# Changing a nanobody against an antibiotic biosynthesis monooxygenase

The target is an antibiotic biosynthesis monooxygenase from Pseudonocardiales: MAIVVRAELRIAPGTREEFLKAATALTDAAAKEAGTLRYDWYTSDDPTEFVVIEEYADPDAALAHNQNCAVLLRRIGKVAEITSADLHGYLGPTLEAWVAERSFAHAYSPLG

The starting nanobody, numbered sequentially along its chain: QVQLQESGGGLVQAGGSLRLSCAASGRTLNDYAMGWFRQAPGKEREFVAAILWSTGTTYDADSVKGRFAISRDNAKNTVYLQMNSLKPEDTAVYYCAAIIPFGLWVKARDYDYWGQGTQVTVSS

The predicted pose of the binder on its target:
Amino acid sequence: MAIVVRAELRIAPGTREEFLKAATALTDAAAKEAGTLRYDWYTSDDPTEFVVIEEYADPDAALAHNQNCAVLLRRIGKVAEITSADLHGYLGPTLEAWVAERSFAHAYSPLG
Amino acid sequence: QVQLQESGGGLVQAGGSLRLSCAASGRTLNDYAMGWFRQAPGKEREFVAAILWSTGTTYDADSVKGRFAISRDNAKNTVYLQMNSLKPEDTAVYYCAAIIPFGLWVKARDYDYWGQGTQVTVSS
């Protein structure tokens, strides 16, 4: 069952170039991962605000992406923070634990 | 729930070595990253090193690169920090921490589970 994630990020002032380099590298790496089905970044009128929409074949694929791209995610983390994260699907115990520890994160189960 | 317990801190002279240990219990660590942070008086908690449990991949802060090495023992659910060529500037409380590395996991506030800390004092 696919996992769909929508996350909002805010970057530190003056770090846009550094962030975009890391986000582009992350997208390129994600495109090579068999279990990562979607990895799309979006911006808004606020130049410090970004949204990413991610889709994974299953919970293991989502965890594998994060482990495979750990260096790039650490680069993002130096200049950005997650302000909202919505995770959709049957997440499994590990991703459920991740959500439970984060006030900005919410889990949504399939309707049917 | 992951419970973490540090050990191995103490007083050591500059140039000396020390090995910190962090025993984990409560869950298997396969989906976790384990890290060491340190906090000197009056300063923010600072990243020292981390290891991805599943792959053994390690990450070091520039300030300790070449002097400190993080490692793990799967059988004992234990992470180690080997500290060599110690300097007075390394004096701090050292904390073991754990996180599921999904999303961002570089800063102290990203980590979910923490030990109580162990004091390392490096005398000049």
């Amino acid at each position: 069952m696919a996992i769909v994630v929508r996350a909002e990020l805010r970057i530190a002032p003056g770090t846009r170039e550094e962030f975009l380099k890391a986000a582009t590298a992350l997208t390129d790496a994600a495109a090579k991962e068999a279990g990562t089905l979607r990895y799309d970044w979006y911006t808004s009128d606020d130049p410090t605000e970004f949204v990413v929409i991610e889709e994974y074949a299953d919970p293991d694929a989502a965890l594998a992406h994060n482990q495979n791209c750990a260096v790039l995610l650490r680069r993002i983390g130096k200049v950005a923070e997650i302000t909202s994260a919505d995770l959709h699907g049957y997440l499994g115990p590990t991703l459920e634990a991740w959500v439970a520890e984060r006030s900005f994160a919410h889990a949504y189960s399939p309707l049917g | 729930q992951v419970q973490l317990q540090e050990s191995g801190g103490g007083l050591v002279q500059a140039g000396g070595s020390l090995r910190l240990s962090c025993a984990a219990s409560g869950r298997t660590l396969n989906d976790y990253a384990m890290g060491w942070f340190r906090q000197a008086p009056g300063k923010e908690r600072e990243f020292v090193a981390a290891i991805l449990w599943s792959t053994g991949t390690t990450y070091d802060a520039d300030s300790v690169k070449g002097r400190f090495a993080i490692s793990r023992d799967n059988a004992k659910n234990t992470v180690y920090l080997q500290m060599n060529s110690l300097k007075p500037e390394d004096t701090a409380v050292y904390y073991c921490a754990a996180i599921i590395p999904f999303g961002l996991w570089v800063k102290a506030r990203d980590y979910d589970y923490w030990g109580q800390g162990t004091q390392v004092t490096v005398s000049s």

All structures and outcomes here are computed rather than measured, with each effect drawn from comparing predicted interfaces.

## N30→H + Y111→E

What happens when the nanobody takes a histidine in CDR1 and a glutamate in CDR3? The mutant comes out far behind in the prediction, with no reliable placement on the target.

Neither N30 nor Y111 has a steady target contact in the starting design, so contacts don't explain the drop. One of them may help shape its loop, but the pair cannot tell us which. The starting design remains the incumbent, the best so far.

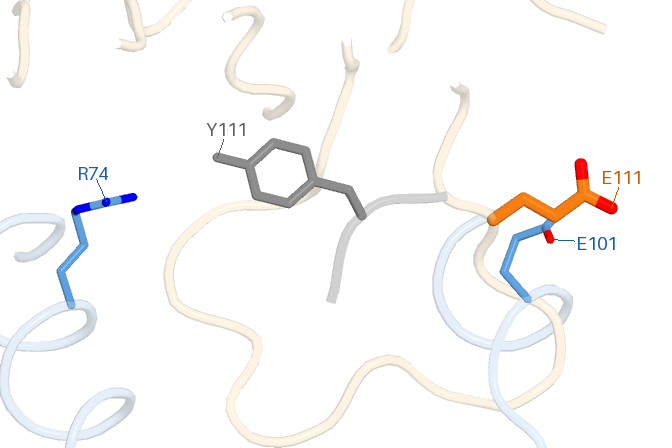
Y111→E overlaid on the incumbent's pose, with the old side chain in gray, the new one in orange and target residues R74 and E101 in blue. Only one of the repeated predictions is pictured each time, with dashes for its possible hydrogen bonds; some don't hold up in repeat predictions, and the text doesn't count them.

## V106→K

How does lysine compare with this CDR3 valine? In the prediction it falls far behind, and the complex has no dependable arrangement.

V106 nestles against a target helix at R74, G77 and K78. A small hydrophobic side chain can rest on the hydrocarbon stems of arginine and lysine. The replacement is longer and brings a positive charge between them, so both crowding and repulsion are plausible. Valine stays.

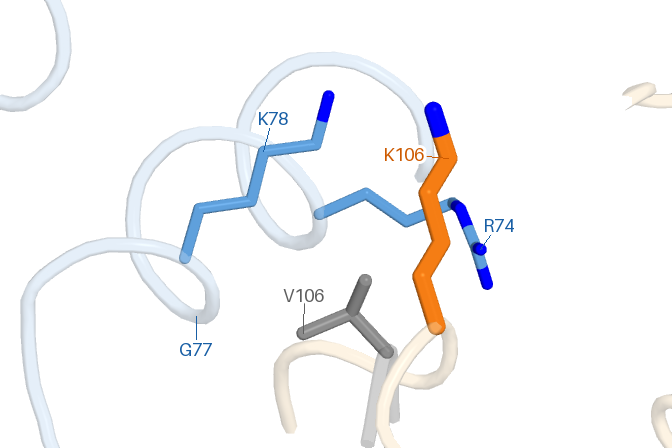
V106→K overlaid on the incumbent's pose, beside target R74, G77 and K78.

## I99→V

What does removing one carbon near the start of CDR3 do? This mutant comes out ahead in the prediction.

Isoleucine and valine both only graze the target's R102, and elsewhere the nanobody's K107 loses its hydrogen bond to the backbone of target G77. These contacts don't account for the gain, which may come from how the loop settles around a smaller residue. V99 joins the incumbent.

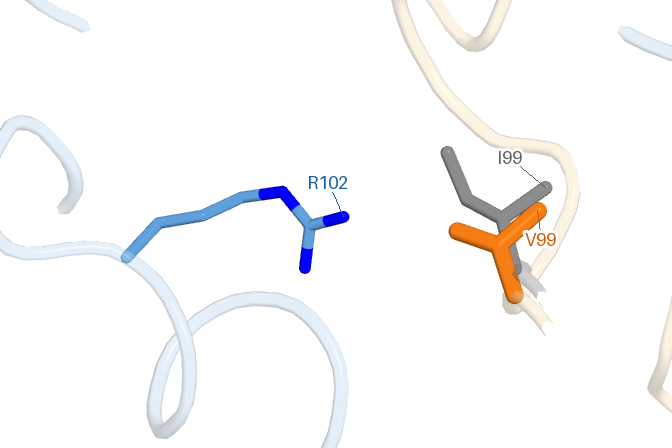
I99→V near target R102.

## P101→L

And if a CDR3 proline becomes leucine? The prediction puts the mutant ahead.

P101 brushes the target's N66, while leucine reaches L63, N66 and Q67, all lightly. More happens elsewhere. The backbone of nanobody N30 gains a hydrogen bond to target Q67, L52 settles against target A70, and W105 forms a hydrogen bond to A70's backbone. Meanwhile, nanobody D31 lets go of target T94, and Y59 leaves A70.

Proline restricts the backbone, so replacing it may let the loops reseat along this helix. L101 is carried forward alongside V99.

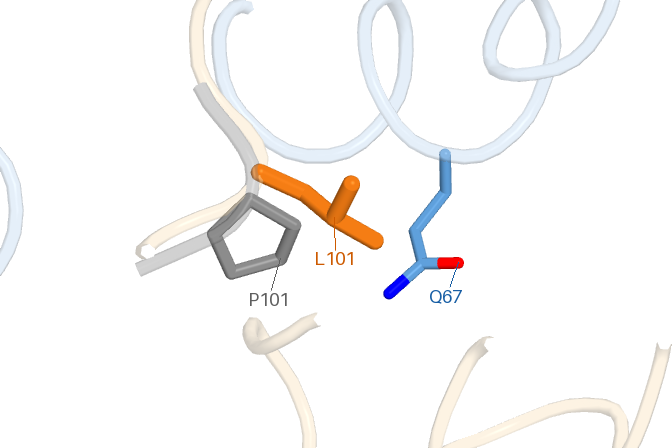
P101→L beside target Q67.

## G103→N

What follows from giving this CDR3 glycine a side chain? The mutant comes out behind in the prediction.

Asparagine preserves glycine's backbone hydrogen bond to the target's N66 and adds contact with target I82. An extra contact need not help, though. A polar amide is a poor partner for isoleucine, and the loop may prefer glycine's small size and flexibility. The incumbent keeps G103.

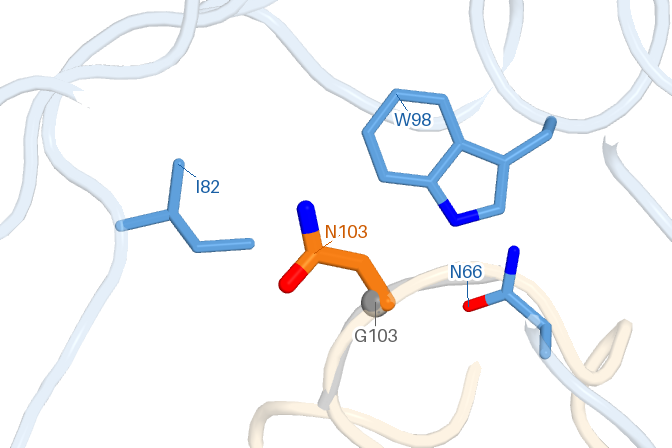
G103→N among target N66, I82 and W98.

## L101→Q + L104→Q

How do glutamines fare in place of two CDR3 leucines? They land far behind in the prediction, which finds no trustworthy docking.

The incumbent's L101 only skims target L63, N66 and Q67, but L104 lies against I76, G77, E81 and I82, a largely nonpolar patch. Burying an amide there would probably give up hydrogen bonds to water with little in return. Either change could be responsible, and both leucines stay.

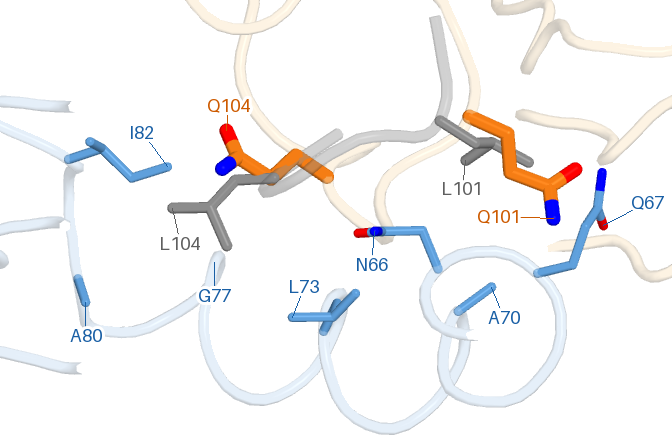
L101→Q + L104→Q overlaid on the incumbent's pose, near target N66, Q67, A70, L73, G77 and I82.

## R109→K

Does it matter which positive residue sits at this CDR3 position? The two come out about level in the prediction.

Arginine leans on the target's E81 and forms a salt bridge with it, and lysine does the same. Either cation seems to serve, although this swap does not test whether the charge is needed. R109 is retained.

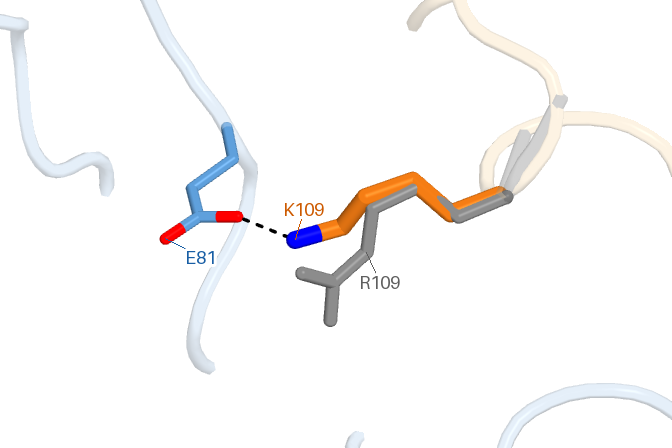
R109→K facing target E81.

## I100→V

What about shortening the isoleucine at CDR3 position 100? The mutant roughly ties with the incumbent in the prediction.

I100 covers target T94, A97 and W98. Valine keeps T94 and W98 but no longer reaches A97, and the backbone hydrogen bond from nanobody N30 to target Q67 also goes. A smaller branched hydrophobe apparently covers enough of this helix. With nothing gained, I100 stays.

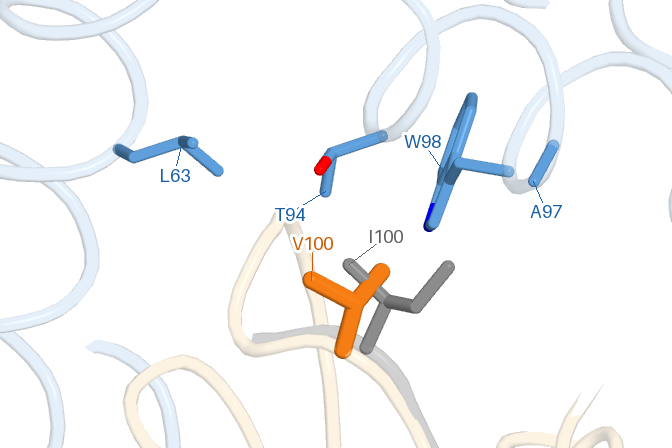
I100→V with target L63, T94, A97 and W98.

## Y59→L + D112→K

What comes of a leucine in CDR2 together with a charge reversal in CDR3? The predicted result is about even.

Leucine rests on the target's R74, as tyrosine does. D112 forms a salt bridge with target R102 but sits close to the like-charged E101. Lysine touches both, losing the bridge and the acid-to-acid repulsion, effects that might cancel.

Elsewhere, nanobody D31 regains its hold on target T94, and the backbone of D60 forms a hydrogen bond to R74 as framework F47 leaves it. Neither change is adopted.

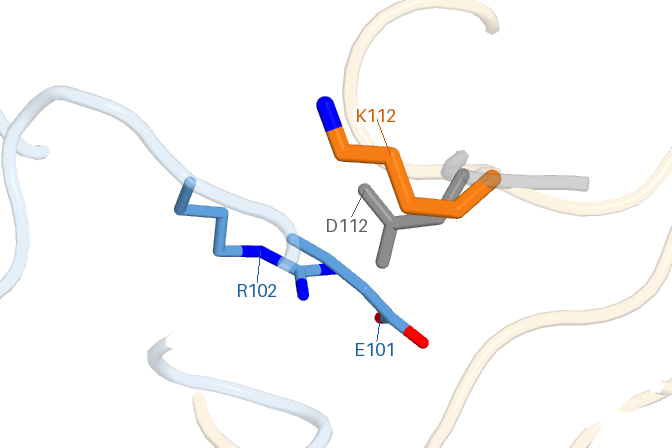
D112→K beside target E101 and R102.

## L101→N

How does asparagine do at CDR3 position 101? It comes out far behind in the prediction, without a credible position on the target.

Leucine's light touches on target L63, N66 and Q67 hardly explain so large an effect. Proline and leucine both support a modelled complex, so this position may need a nonpolar side chain to organize the loop. The result also suggests that Q101 could have contributed to the double glutamine mutant's drop. L101 remains.

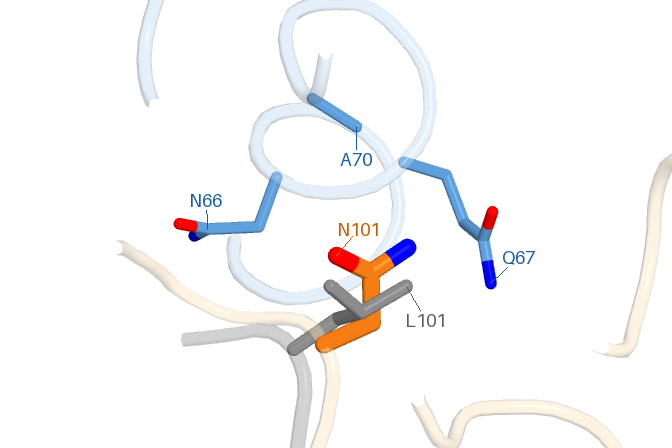
L101→N overlaid on the incumbent's pose, near target N66, Q67 and A70.

## Y59→F

What is the effect of removing this CDR2 tyrosine's hydroxyl? The prediction leaves the mutant neither ahead nor behind.

Phenylalanine keeps the contact with target R74 and also meets V71. Since leucine reaches R74 too, the position seems to supply general nonpolar surface, with little role for the hydroxyl. The incumbent keeps Y59.

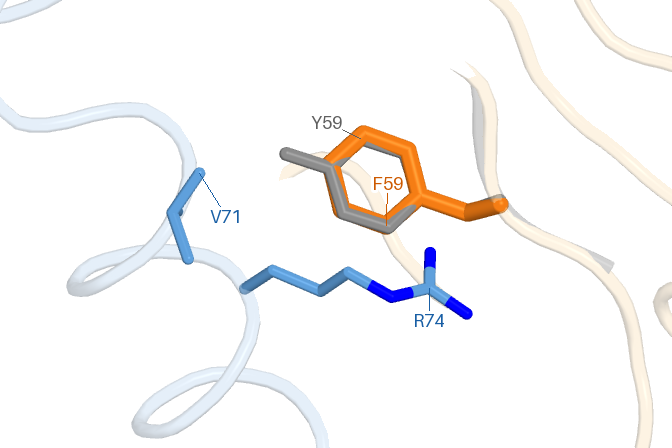
Y59→F against target V71 and R74.

## S54→D

How does aspartate compare with serine in CDR2? The mutant runs about level in the prediction.

S54 forms a hydrogen bond with the target's Q67, whereas aspartate only brushes it. Exposed hydrogen bonds compete with water and often contribute little, which may be the case here. Serine stays.

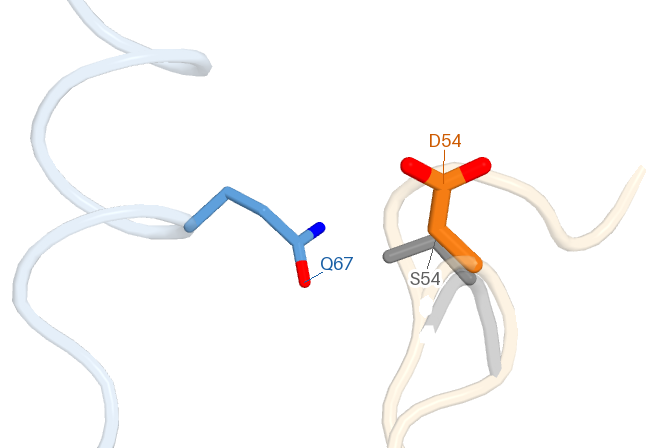
S54→D near target Q67.

## D112→E + Y113→H

What happens with a longer acid and a smaller ring at the end of CDR3? The pair finishes about even with the incumbent in the prediction.

E112 keeps the salt bridge to target R102 and still touches E101, without aspartate's close approach of like charges. H113 merely grazes E101, where tyrosine lies against it. Nanobody D31 also recovers target T94, and Y59 meets target V71. These shifts may offset each other or simply matter little, and neither change is kept.

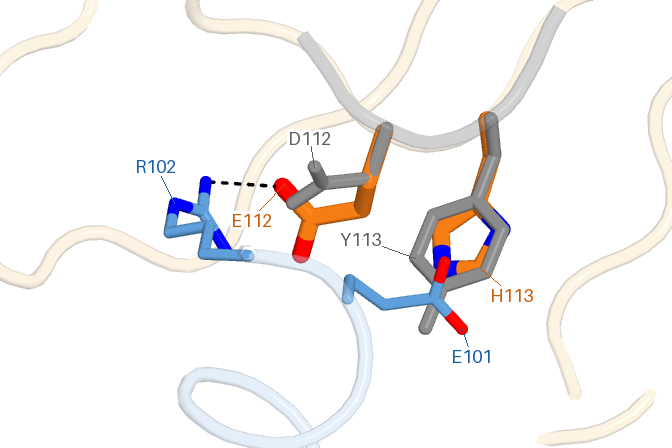
D112→E + Y113→H with target E101 and R102.

## N30→T

What does threonine do at this CDR1 position? The predicted standing is essentially unchanged.

The backbone hydrogen bond from N30 to target Q67 gives way to a faint touch, and nanobody D112 no longer crowds the charge of target E101. That hydrogen bond also disappears with I100→V at no clear cost, so it looks dispensable. N30 stays.

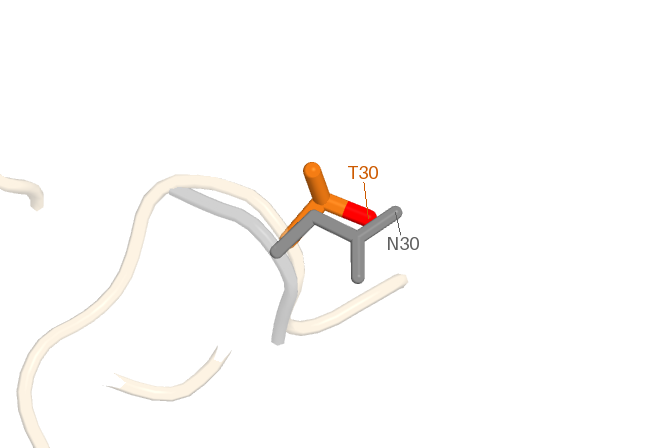
N30→T, with no target residue close enough to be drawn.

## R27→G

And if a CDR1 arginine loses its whole side chain? The prediction calls it roughly a draw.

R27 skims target P93, T94 and A97, and glycine has no steady target contact. Such glancing contacts with uncharged residues probably offer little. The incumbent carries on with R27.

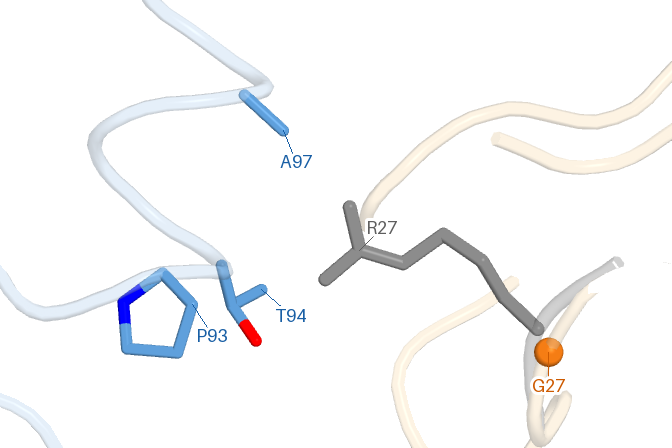
R27→G near target P93, T94 and A97.

## L104→M + W105→Y

How do methionine and tyrosine fare in the middle of CDR3? Together they come out ahead in the prediction.

M104 keeps leucine's contacts with target I76, G77 and I82 but drops E81. Y105 does what tryptophan does, lying against target A70 and R74, hydrogen bonding to A70's backbone and using its own backbone to bond with R74. Elsewhere, nanobody L101 now presses on target N66 and Q67, and Y113 gains a hydrogen bond to target E101, while L52 leaves A70.

A flexible hydrophobe beside a smaller ring may let the loop sit more snugly, though neither change can be credited alone. Both enter the incumbent.

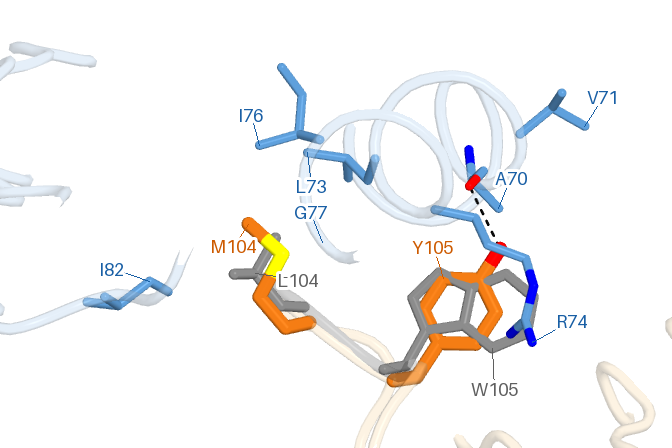
L104→M + W105→Y along target A70, L73, R74, I76, G77 and I82.

## L101→Y + F102→L

What if CDR3 gains an aromatic ring at 101 and gives one up at 102? This mutant trails far behind in the prediction, with no well-defined complex.

In the incumbent, F102 sits among target N66, L87, L95 and W98, and its backbone forms a hydrogen bond to W98. Leucine may underfill this mostly hydrophobic pocket. Tyrosine may also be too large or too polar for the spot where L101 meets target N66 and Q67. The two effects cannot be separated, and both changes are dropped.

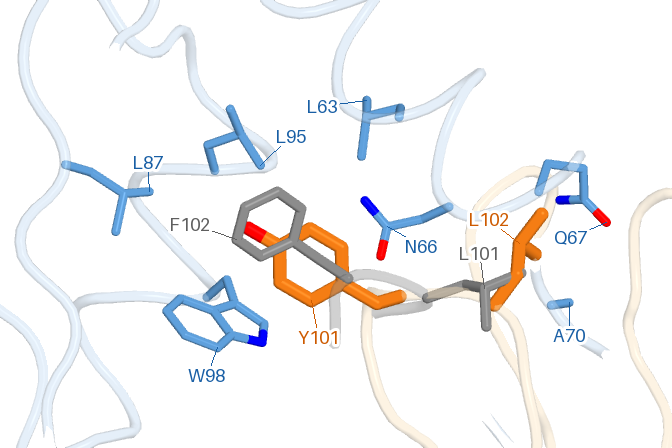
L101→Y + F102→L overlaid on the incumbent's pose, among target N66, Q67, L87, L95 and W98.

## V106→M

How does methionine compare with valine at CDR3 position 106? It comes out behind in the prediction.

Valine touches target R74, G77 and K78, while methionine keeps only R74. The neighboring Y105 loses both its packing and its backbone hydrogen bond with R74, and new contacts from nanobody D31 to target T94 and Y59 to target V71 do not make up the difference.

Methionine is uncharged, so length appears to be a problem in itself, with charge perhaps explaining lysine's larger drop. V106 stays.

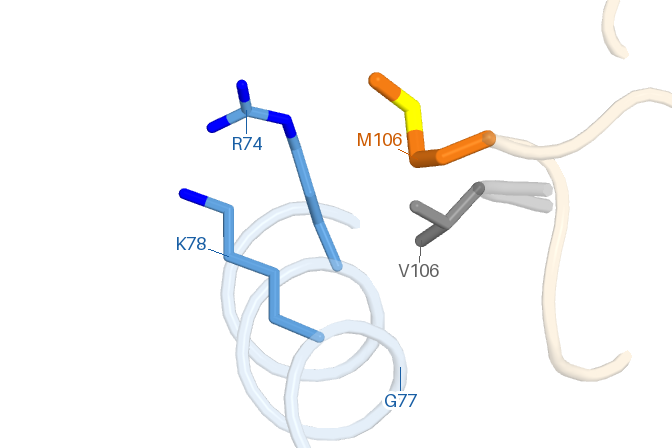
V106→M beside target R74, G77 and K78.

## What this target wants from a binder

The best design combines I99→V + P101→L + L104→M + W105→Y. It comes out far ahead of the start in the prediction, with a confidently modelled interface.

Its sequence is: QVQLQESGGGLVQAGGSLRLSCAASGRTLNDYAMGWFRQAPGKEREFVAAILWSTGTTYDADSVKGRFAISRDNAKNTVYLQMNSLKPEDTAVYYCAAVILFGMYVKARDYDYWGQGTQVTVSS

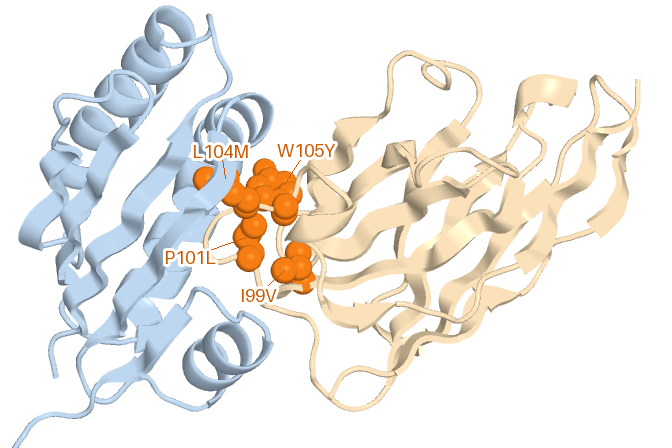
The final complex, with the target in pale blue, the nanobody in pale orange and the side chains that differ from the start as orange spheres.

The predictions favor a largely hydrophobic CDR3 fitted closely to the target's helices. On one side, the nanobody's I100 covers target T94, A97 and W98, with valine doing about as well. F102 fills the pocket by target L87, L95 and W98, though its ring was never tested alone. Leucine is preferred at 101, against target N66 and Q67, and glycine at 103. Valine at 99 seems to help indirectly.

On the other side, the favored pairing is a flexible hydrophobe, M104, against target I76, G77 and I82, with an aromatic hydrogen bond donor, Y105, against A70 and R74. Position 106 suits a compact, uncharged valine between target R74 and K78.

The edges look more forgiving. Arginine or lysine at nanobody position 109 pairs with target E81, and positions 27, 54, 59 and 112 accept the replacements tried with little predicted effect.

The predictions argue against asparagine at 101 or 103 and against long side chains at 106, especially a positive one. They also disfavor N30→H + Y111→E, L101→Q + L104→Q and L101→Y + F102→L as pairs. The first of these is a reminder that residues with no steady target contact can still matter.